Scientist: An arginine sits in a loop between two helices of our target, a BrxA/BrxB family bacilliredoxin. The binder covering it is an antibody Fv, with heavy (HC) and light (LC) chains each numbered sequentially.

Target: MKNMIENGSSVIMVNSVCGCAAANARPGVISSLNNEKTPNNLFTVFAGVDREATDSARELMFPFPPSSPCIALFKDGELVHMLERHHIEGRDASLISENLKQAYDEFC

Starting design: VH: QVQLVQSGAEVKKPGASVKVSCKASGYTFTKHNIHWVRQAPGQGLEWMGYIRPRNGETKYNEKFRGKATMTSDTSASTAYMELSSLRSDDTAVYYCARMDLQTISFVYWGQGTTVTVSS VL: DIVMTQSPSTLSASVGDRVTITCKASQDIAFNLAWYQQKPGKAPKLLISDASTLQSGVPSRFSGSGSGTEFTLTISSLQPDDFATYFCQQNWSFPYTFGQGTKLEIK

A model of the two together, with the target as the first chain:
């Protein structure tokens, strides 16, 4: 995963398998791609299903603690924007989307 | 440092229109939305909506749809909010504001523009 | 729309007092609440984001707490500069909504 985000811009979305906390994360991310500037890559991992992929994603998000759901934006391998569980859980997908679009405009 | 500087106070008669400006500096204007917030005399704050300067996209609080029109001029780094068909209850201070992406809160505010509608 | 209800509407206090202002949301908004201070003729100033995170440059006598539907702003020892109107605001969903305000007056 580290090599895959090393160049360009990438979004990593860590999903919660339990579902209820992540209900707006996926719609928010998908809606955010309706933007002139977008990340070059989108990666998704499911916490609690794919331990190796989840652990790899979380290592890239240091020093942030593990968060599920979370949405992380990288530019040239460097974490530049992070939405954690408390930014996402239950929050309107359109608000998540608009936050991400502005981050893409700044960093992508 | 981020600054938002608004146009001066306006006095209008009922039925007229008014256009308030918000000139931004200290950041790349096209990278962040400009929000508008209304405060009637002695009252609280009401979010009116935002414009996305990059492409002109707007989102309105439904209460102000048809009353307010938000535009921007990227060459002047300036956002505009126009009120049409003014009534006395449109008398208020109008603020522009910019959100900080990490706090998801309004950190940057214009000084406010007083619009007075009286016959 | 999410209704934000502040109490009290007006609070009279003296320098050195500990004051508490409450904000209630009409639905669960988790921690998605900000507090603003506004002085006459001035724009609002952000004090606290995410219910409890103190904004840079804001004095440590200000604190926020709460989650879900009930939130509190506390000033531990009131200073002359703190006499102002205070607003809470939810950033959970559009449209953003503010409480009606709490005016903190000198006793």
């Amino acid at each position: 995963m580290k090599n895959m985000i090393e160049n360009g811009s990438s979004v990593i979305m860590v999903n919660s398998v339990c579902g209820c906390a992540a209900a707006n994360a996926r719609p928010g991310v998908i809606s955010s791609l309706n933007n002139e500037k977008t990340p070059n890559n989108l990666f998704t991992v499911f916490a609690g299903v794919d331990r190796e992929a989840t652990d790899s994603a979380r290592e890239l998000m240091f020093p942030f603690p593990p968060s599920s759901p979370c949405i992380a934006l990288f530019k040239d391998g460097e974490l530049v924007h992070m939405l954690e569980r408390h930014h996402i859980e239950g929050r309107d997908a359109s608000l998540i989307s608009e936050n991400l679009k502005q981050a893409y405009d700044e960093f992508c | 440092q981020v600054q938002l500087v608004q146009s001066g106070a306006e006095v209008k008669k009922p039925g007229a229109s008014v256009k308030v400006s918000c000139k931004a500096s200290g950041y790349t204007f096209t990278k962040h939305n400009i929000h508008w917030v209304r405060q009637a005399p002695g009252q609280g704050l009401e979010w009116m909506g935002y414009i996305r300067p990059r492409n002109g996209e707007t989102k309105y609080n439904e209460k102000f749809r048809g009353k307010a029109t938000m535009t921007s001029d990227t060459s002047a780094s300036t956002a505009y909010m126009e009120l049409s068909s003014l009534r006395s209850d449109d008398t208020a201070v109008y603020y522009c504001a910019r959100m900080d992406l990490q706090t998801i809160s309004f950190v940057y505010w214009g000084q406010g523009t007083t619009v007075t509608v009286s016959s | 729309d999410i209704v934000m209800t502040q109490s009290p509407s007006t609070l009279s206090a003296s320098v050195g007092d500990r004051v508490t202002i409450t904000c209630k949301a009409s639905q669960d908004i988790a921690f998605n609440l900000a507090w603003y201070q506004q002085k006459p003729g001035k724009a609002p100033k952000l004090l606290i984001s995410d219910a409890s995170t103190l904004q840079s440059g804001v004095p440590s006598r200000f604190s926020g707490s709460g989650s879900g539907t009930e939130f509190t702003l506390t000033i531990s020892s009131l200073q002359p500069d703190d006499f102002a109107t205070y607003f809470c605001q939810q950033n959970w969903s559009f449209p953003y909504t503010f409480g009606q305000g709490t005016k903190l007056e000198i006793k």

Colleague: All structures and binding outcomes here are computed, not measured. We compare each variant with the reference, the best design so far.

Scientist: Following HC Tyr50Lys and LC Asn91Lys, how does binding compare?

Colleague: It is predicted to be comparable, so the reference stays. The binder sits differently, though. HC 50 leaves target Glu98 for a salt bridge with Glu106 and a hydrogen bond to Asp105's backbone. The backbone of LC 91 switches from target Arg91 to Gln102.

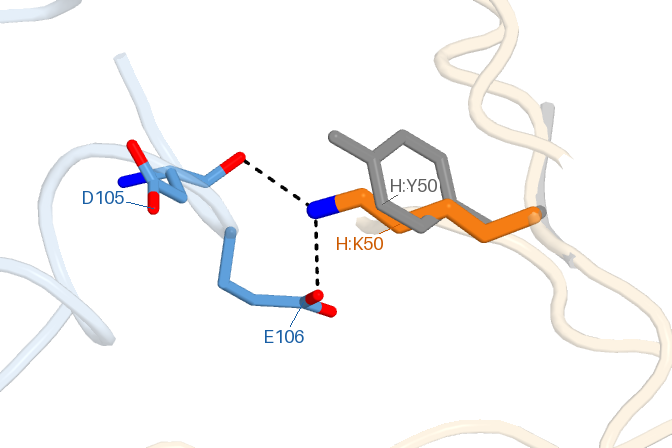
HC Tyr50Lys, with the old binder overlaid on the new pose: old side chain gray, new orange, target Asp105 and Glu106 blue. In every panel, a dashed line is a polar contact in that particular model; the description keeps to bonds found in a majority of the models.

Scientist: Will the target be bound less tightly after HC Asn33Ser and HC Ile104His?

Colleague: Yes, far less tightly, by prediction. HC Asn33 hydrogen-bonds to target Glu98 and Gln102, and HC Ile104 rests against target His87. The variant cannot be placed reliably, and neither mutation can be singled out.

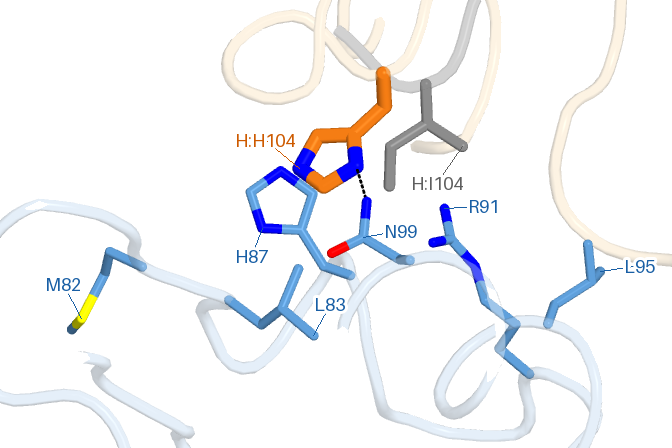
HC Ile104His, with target His87, Arg91 and Leu95.

Scientist: I'm considering ordering HC Asn33Ile with LC Asp50Ser. Better or worse?

Colleague: Worse; predicted binding drops. Isoleucine cannot make asparagine's side-chain hydrogen bond to target Glu98, while LC Asp50 only grazes target His86 and His87. Without a dependable structure, the cause stays open.

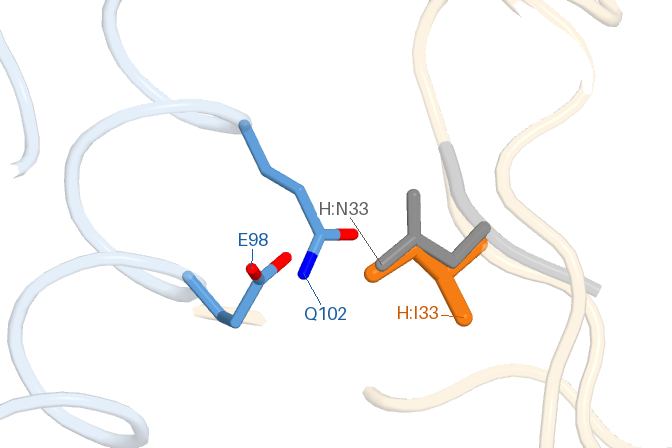
HC Asn33Ile, with target Glu98 and Gln102.

Scientist: Do HC Arg52Tyr and HC Leu101Trp compromise recognition?

Colleague: Yes, severely in the prediction, and the binder's placement is uncertain. Tyrosine cannot replace arginine's salt bridges to target Glu98 and Asp105, and tryptophan may crowd leucine's spot against target Gln102 and Ala103. Either could matter.

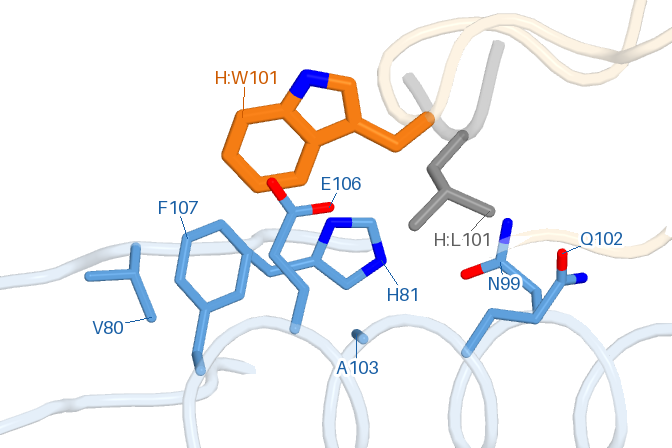
HC Leu101Trp laid onto the earlier pose, with target Asn99, Gln102 and Ala103.

Scientist: How does HC Lys31His compare with the reference?

Colleague: It is predicted to bind far better and becomes the reference. Like lysine, histidine lies against target Asp105 and Glu106, but it adds a hydrogen bond to Asp105's backbone. Its compact ring may suit this helix end.

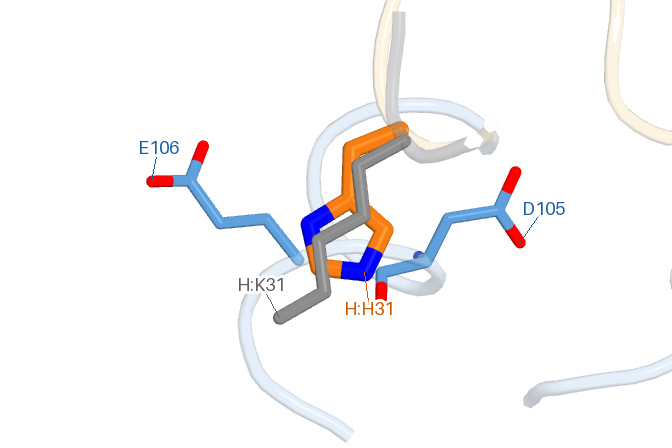
HC Lys31His, with target Asp105 and Glu106.

Scientist: Does HC His31Arg loosen binding?

Colleague: Yes, modelled binding weakens, so histidine stays. Arginine keeps those contacts and adds a salt bridge to target Glu106, but approaches the positive target Lys37. Repulsion or greater flexibility may outweigh the gain; the backbone bond alone apparently isn't enough.

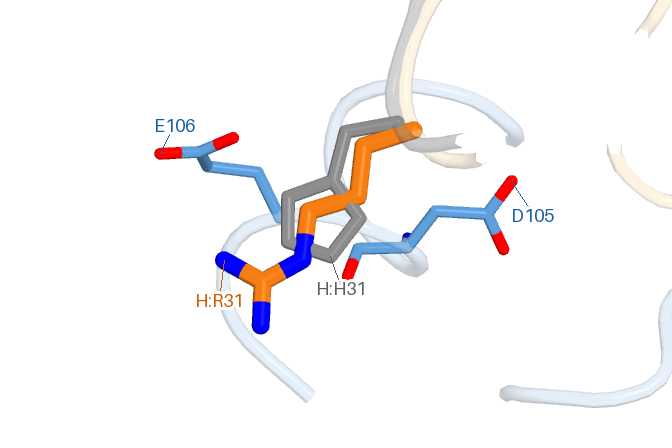
HC His31Arg, with target Asp105 and Glu106.

Scientist: Would HC Gln102Ser with LC Phe94Ser be a better or worse order?

Colleague: Better; predicted binding improves, and both carry forward. HC 102 gives up its hydrogen bond to target His81, while LC 94 still touches target Leu95. LC Asp50 gains a hydrogen bond to target His87, but some packing against target Arg91 and Leu95 disappears. These contacts don't clearly explain the gain.

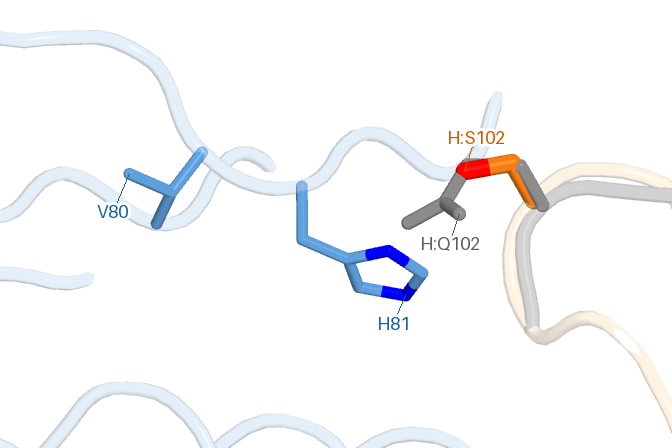
HC Gln102Ser, with target Val80 and His81.

Scientist: Does recognition suffer with HC Arg52Ser and LC Asp50Tyr?

Colleague: Yes, it is predicted to suffer greatly. In the reference, HC Arg52 bonds to target Asn35 and Asp105, and LC Asp50 to target His86 and His87. Losing these polar partners plausibly hurts, though the variant has no trustworthy structure.

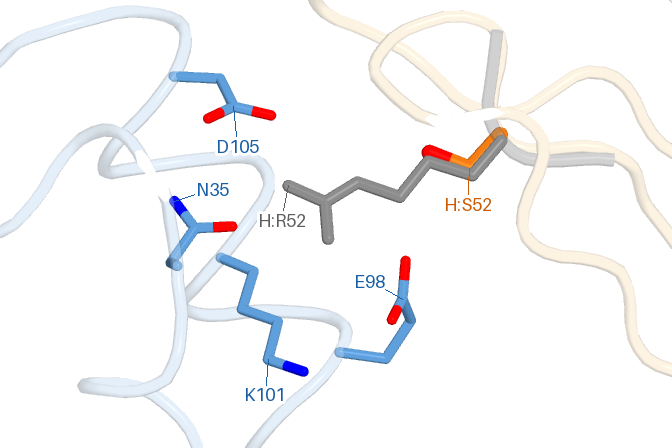
HC Arg52Ser laid onto the earlier pose, with target Asn35, Glu98, Lys101 and Asp105.

Scientist: Following LC Phe31Thr, how does binding compare?

Colleague: It is computed to be comparable, and phenylalanine stays. The ring leans on target His86, which threonine hardly reaches, suggesting that this contact contributes little.

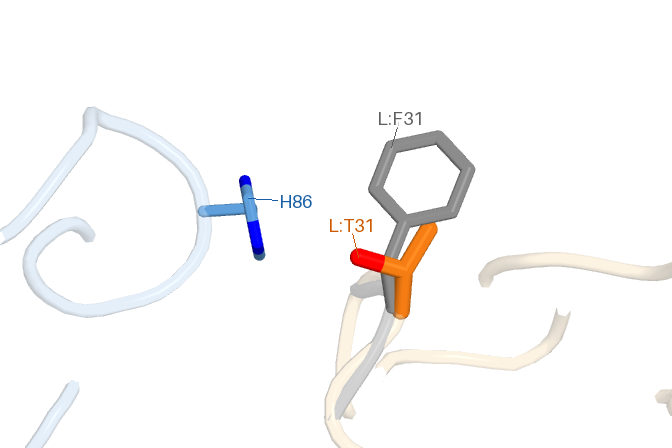
LC Phe31Thr, with target His86.

Scientist: Is the target held less tightly after HC His32Arg and LC Ser94Ile?

Colleague: No, more tightly in the prediction, so both join the reference. Arginine turns histidine's hydrogen bond with target Glu106 into a salt bridge and bonds to target Gln102's backbone. Isoleucine, like serine, touches target Leu95, but offers more nonpolar surface. Either mutation could be responsible.

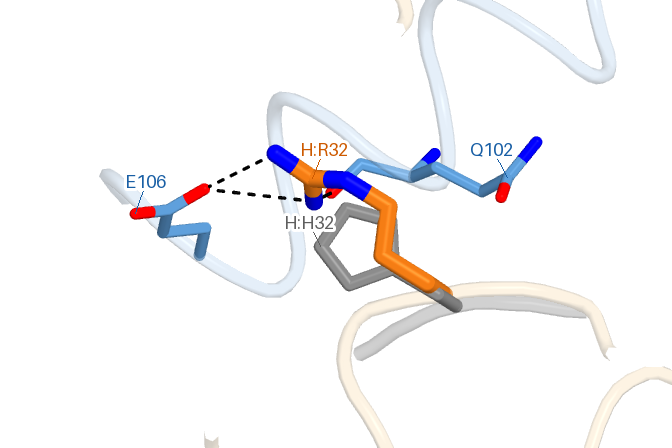
HC His32Arg, with target Gln102 and Glu106.

Scientist: If I order LC Trp92Ser, should I expect better or worse?

Colleague: Better; predicted binding improves, making this the reference. Tryptophan covers target Glu89, Gly90 and Arg91. Serine instead hydrogen-bonds to target Gly90's backbone and pairs backbone to backbone with target Asp92. HC Leu101 gains packing against target His81 and Asn99, and HC Ile104 against target Arg91. Less bulk perhaps lets the binder settle closer.

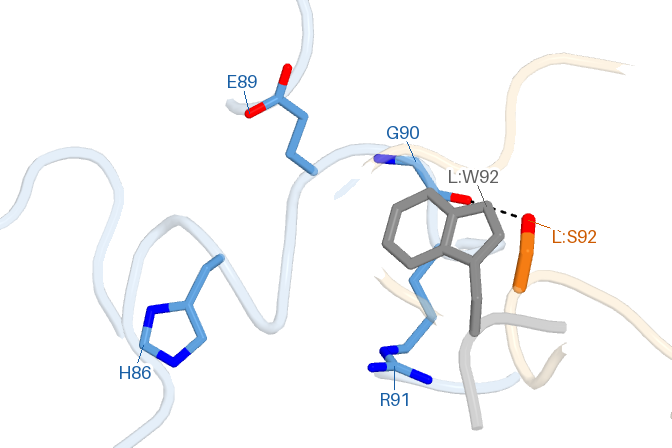
LC Trp92Ser, with target Glu89, Gly90 and Arg91.

Scientist: Does HC Leu101Thr compromise recognition?

Colleague: No, predicted recognition is essentially unaffected; leucine stays. Threonine loses packing against target His81, Gln102 and Ala103, but keeps its contact and backbone hydrogen bond with target Asn99, which may matter more.

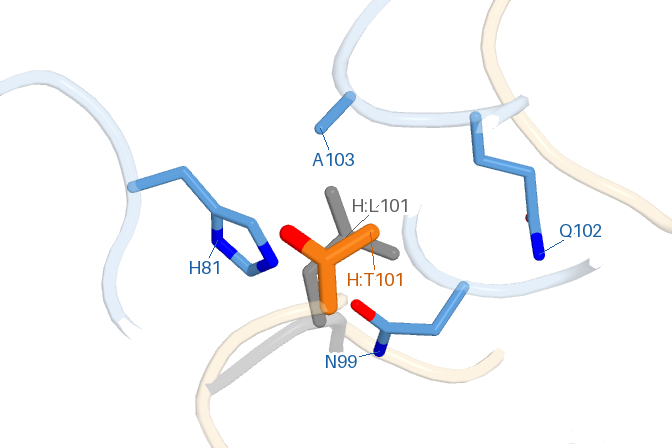
HC Leu101Thr, with target His81, Asn99, Gln102 and Ala103.

Scientist: How does HC Tyr50His with HC Ser102Thr compare?

Colleague: Modelled binding is similar, so neither is kept. Histidine only brushes target Glu98, where tyrosine rests. Threonine preserves serine's backbone hydrogen bond to target His87.

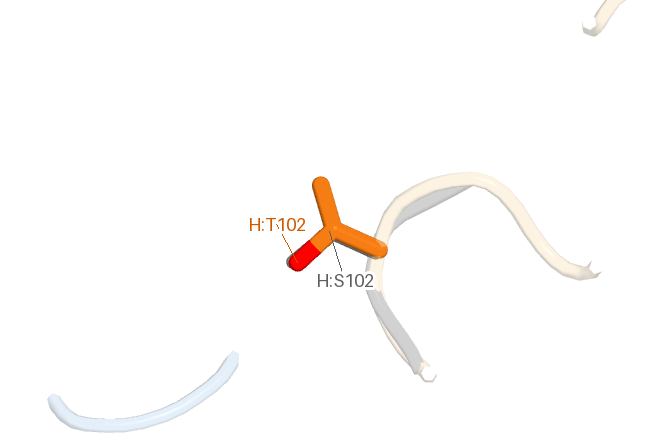
HC Ser102Thr, with no target residue near enough to draw.

Scientist: Will HC Asn33Met weaken binding?

Colleague: No, it is expected to be about as tight, and asparagine stays. Methionine trades the hydrogen bond to target Glu98 for packing and retains the backbone bond to target Gln102. The Glu98 bond therefore looks replaceable, though a new salt bridge between LC Asp50 and target Arg91 may compensate.

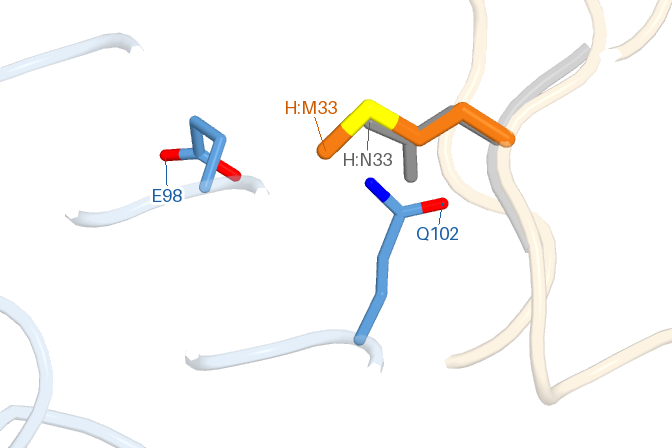
HC Asn33Met, with target Glu98 and Gln102.

Scientist: Is HC Tyr50Arg with LC Ser93Ile a better or worse choice?

Colleague: Neither; predicted binding is about the same, and the reference stands. Arginine replaces packing against target Glu98 with a salt bridge, and isoleucine makes fuller contact with target Asp92. Packing lost elsewhere, at target Gln102 and Leu95, may offset this.

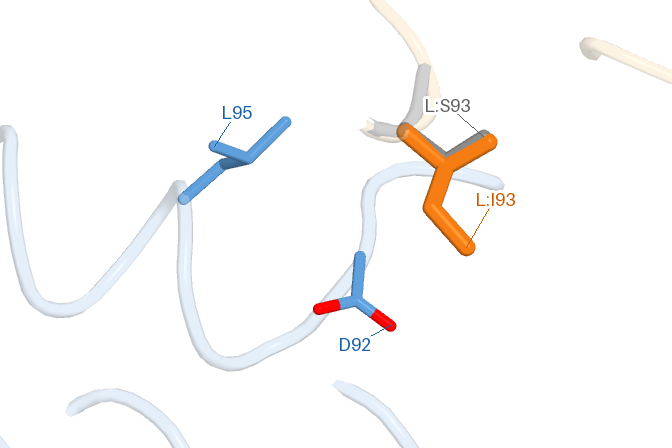
LC Ser93Ile, with target Asp92 and Leu95.

Scientist: Do HC Asn33Ala and LC Asn32Tyr impair recognition?

Colleague: Yes, predicted recognition worsens. Alanine loses the bond to target Glu98 and the packing against Gln102. Tyrosine spreads over the target from His86 to Arg91, but loses asparagine's hydrogen bonds to Gly90 and Arg91. The two effects cannot be separated.

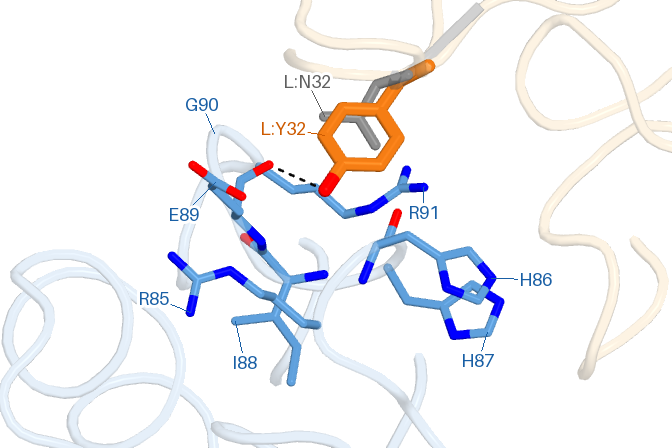
LC Asn32Tyr, with target Arg85 through Arg91.

Scientist: Following HC Tyr50Phe and HC Leu101Ile, how does binding compare?

Colleague: It is predicted to be comparable, so neither carries forward. Phenylalanine still lies against target Glu98, suggesting the hydroxyl is dispensable. Isoleucine keeps most of leucine's packing and its backbone bond to target Asn99.

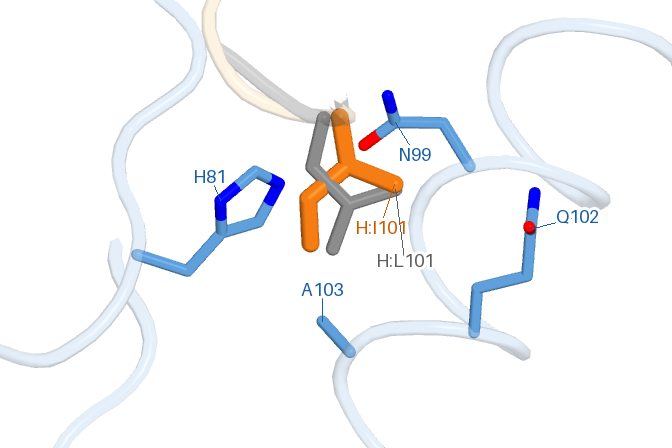
HC Leu101Ile, with target His81, Asn99, Gln102 and Ala103.

Scientist: Which design ranks best overall?

Colleague: The one carrying HC Lys31His, His32Arg and Gln102Ser with LC Trp92Ser and Phe94Ile. It is predicted to bind far better than the start, with a confidently modelled interface.

Final design: VH: QVQLVQSGAEVKKPGASVKVSCKASGYTFTHRNIHWVRQAPGQGLEWMGYIRPRNGETKYNEKFRGKATMTSDTSASTAYMELSSLRSDDTAVYYCARMDLSTISFVYWGQGTTVTVSS VL: DIVMTQSPSTLSASVGDRVTITCKASQDIAFNLAWYQQKPGKAPKLLISDASTLQSGVPSRFSGSGSGTEFTLTISSLQPDDFATYFCQQNSSIPYTFGQGTKLEIK

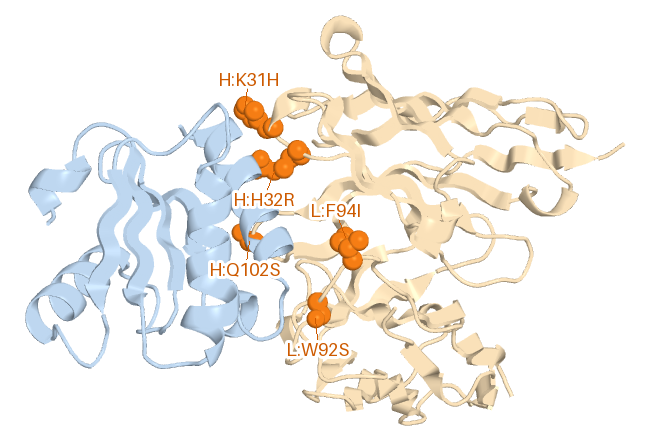
The final complex, with the target pale blue, the binder pale orange and side chains differing from the start as orange spheres.

Scientist: What does this target want from a binder?

Colleague: Around target Asp105 and Glu106, the predictions favor histidine at HC 31 and salt-bridging arginines at HC 32 and 52, although the evidence for both arginines comes from paired mutations. HC Arg54 also pairs with target Asp105 but is never varied. At HC 101, leucine, isoleucine and threonine all preserve the backbone bond to target Asn99, while HC 50 appears tolerant.

Along the target's Arg91 loop, they favor small polar side chains: serine at LC 92 and, less certainly, asparagine at LC 32. The best design also sets LC Ile94 against target Leu95, and HC Ser102 and Ile104 against target His87.

They disfavor lysine or arginine at HC 31 and tryptophan at LC 92. Paired mutations also suggest caution about tryptophan at HC 101, serine, alanine or isoleucine at HC 33, and replacing HC Arg52, HC Ile104 or LC Asp50.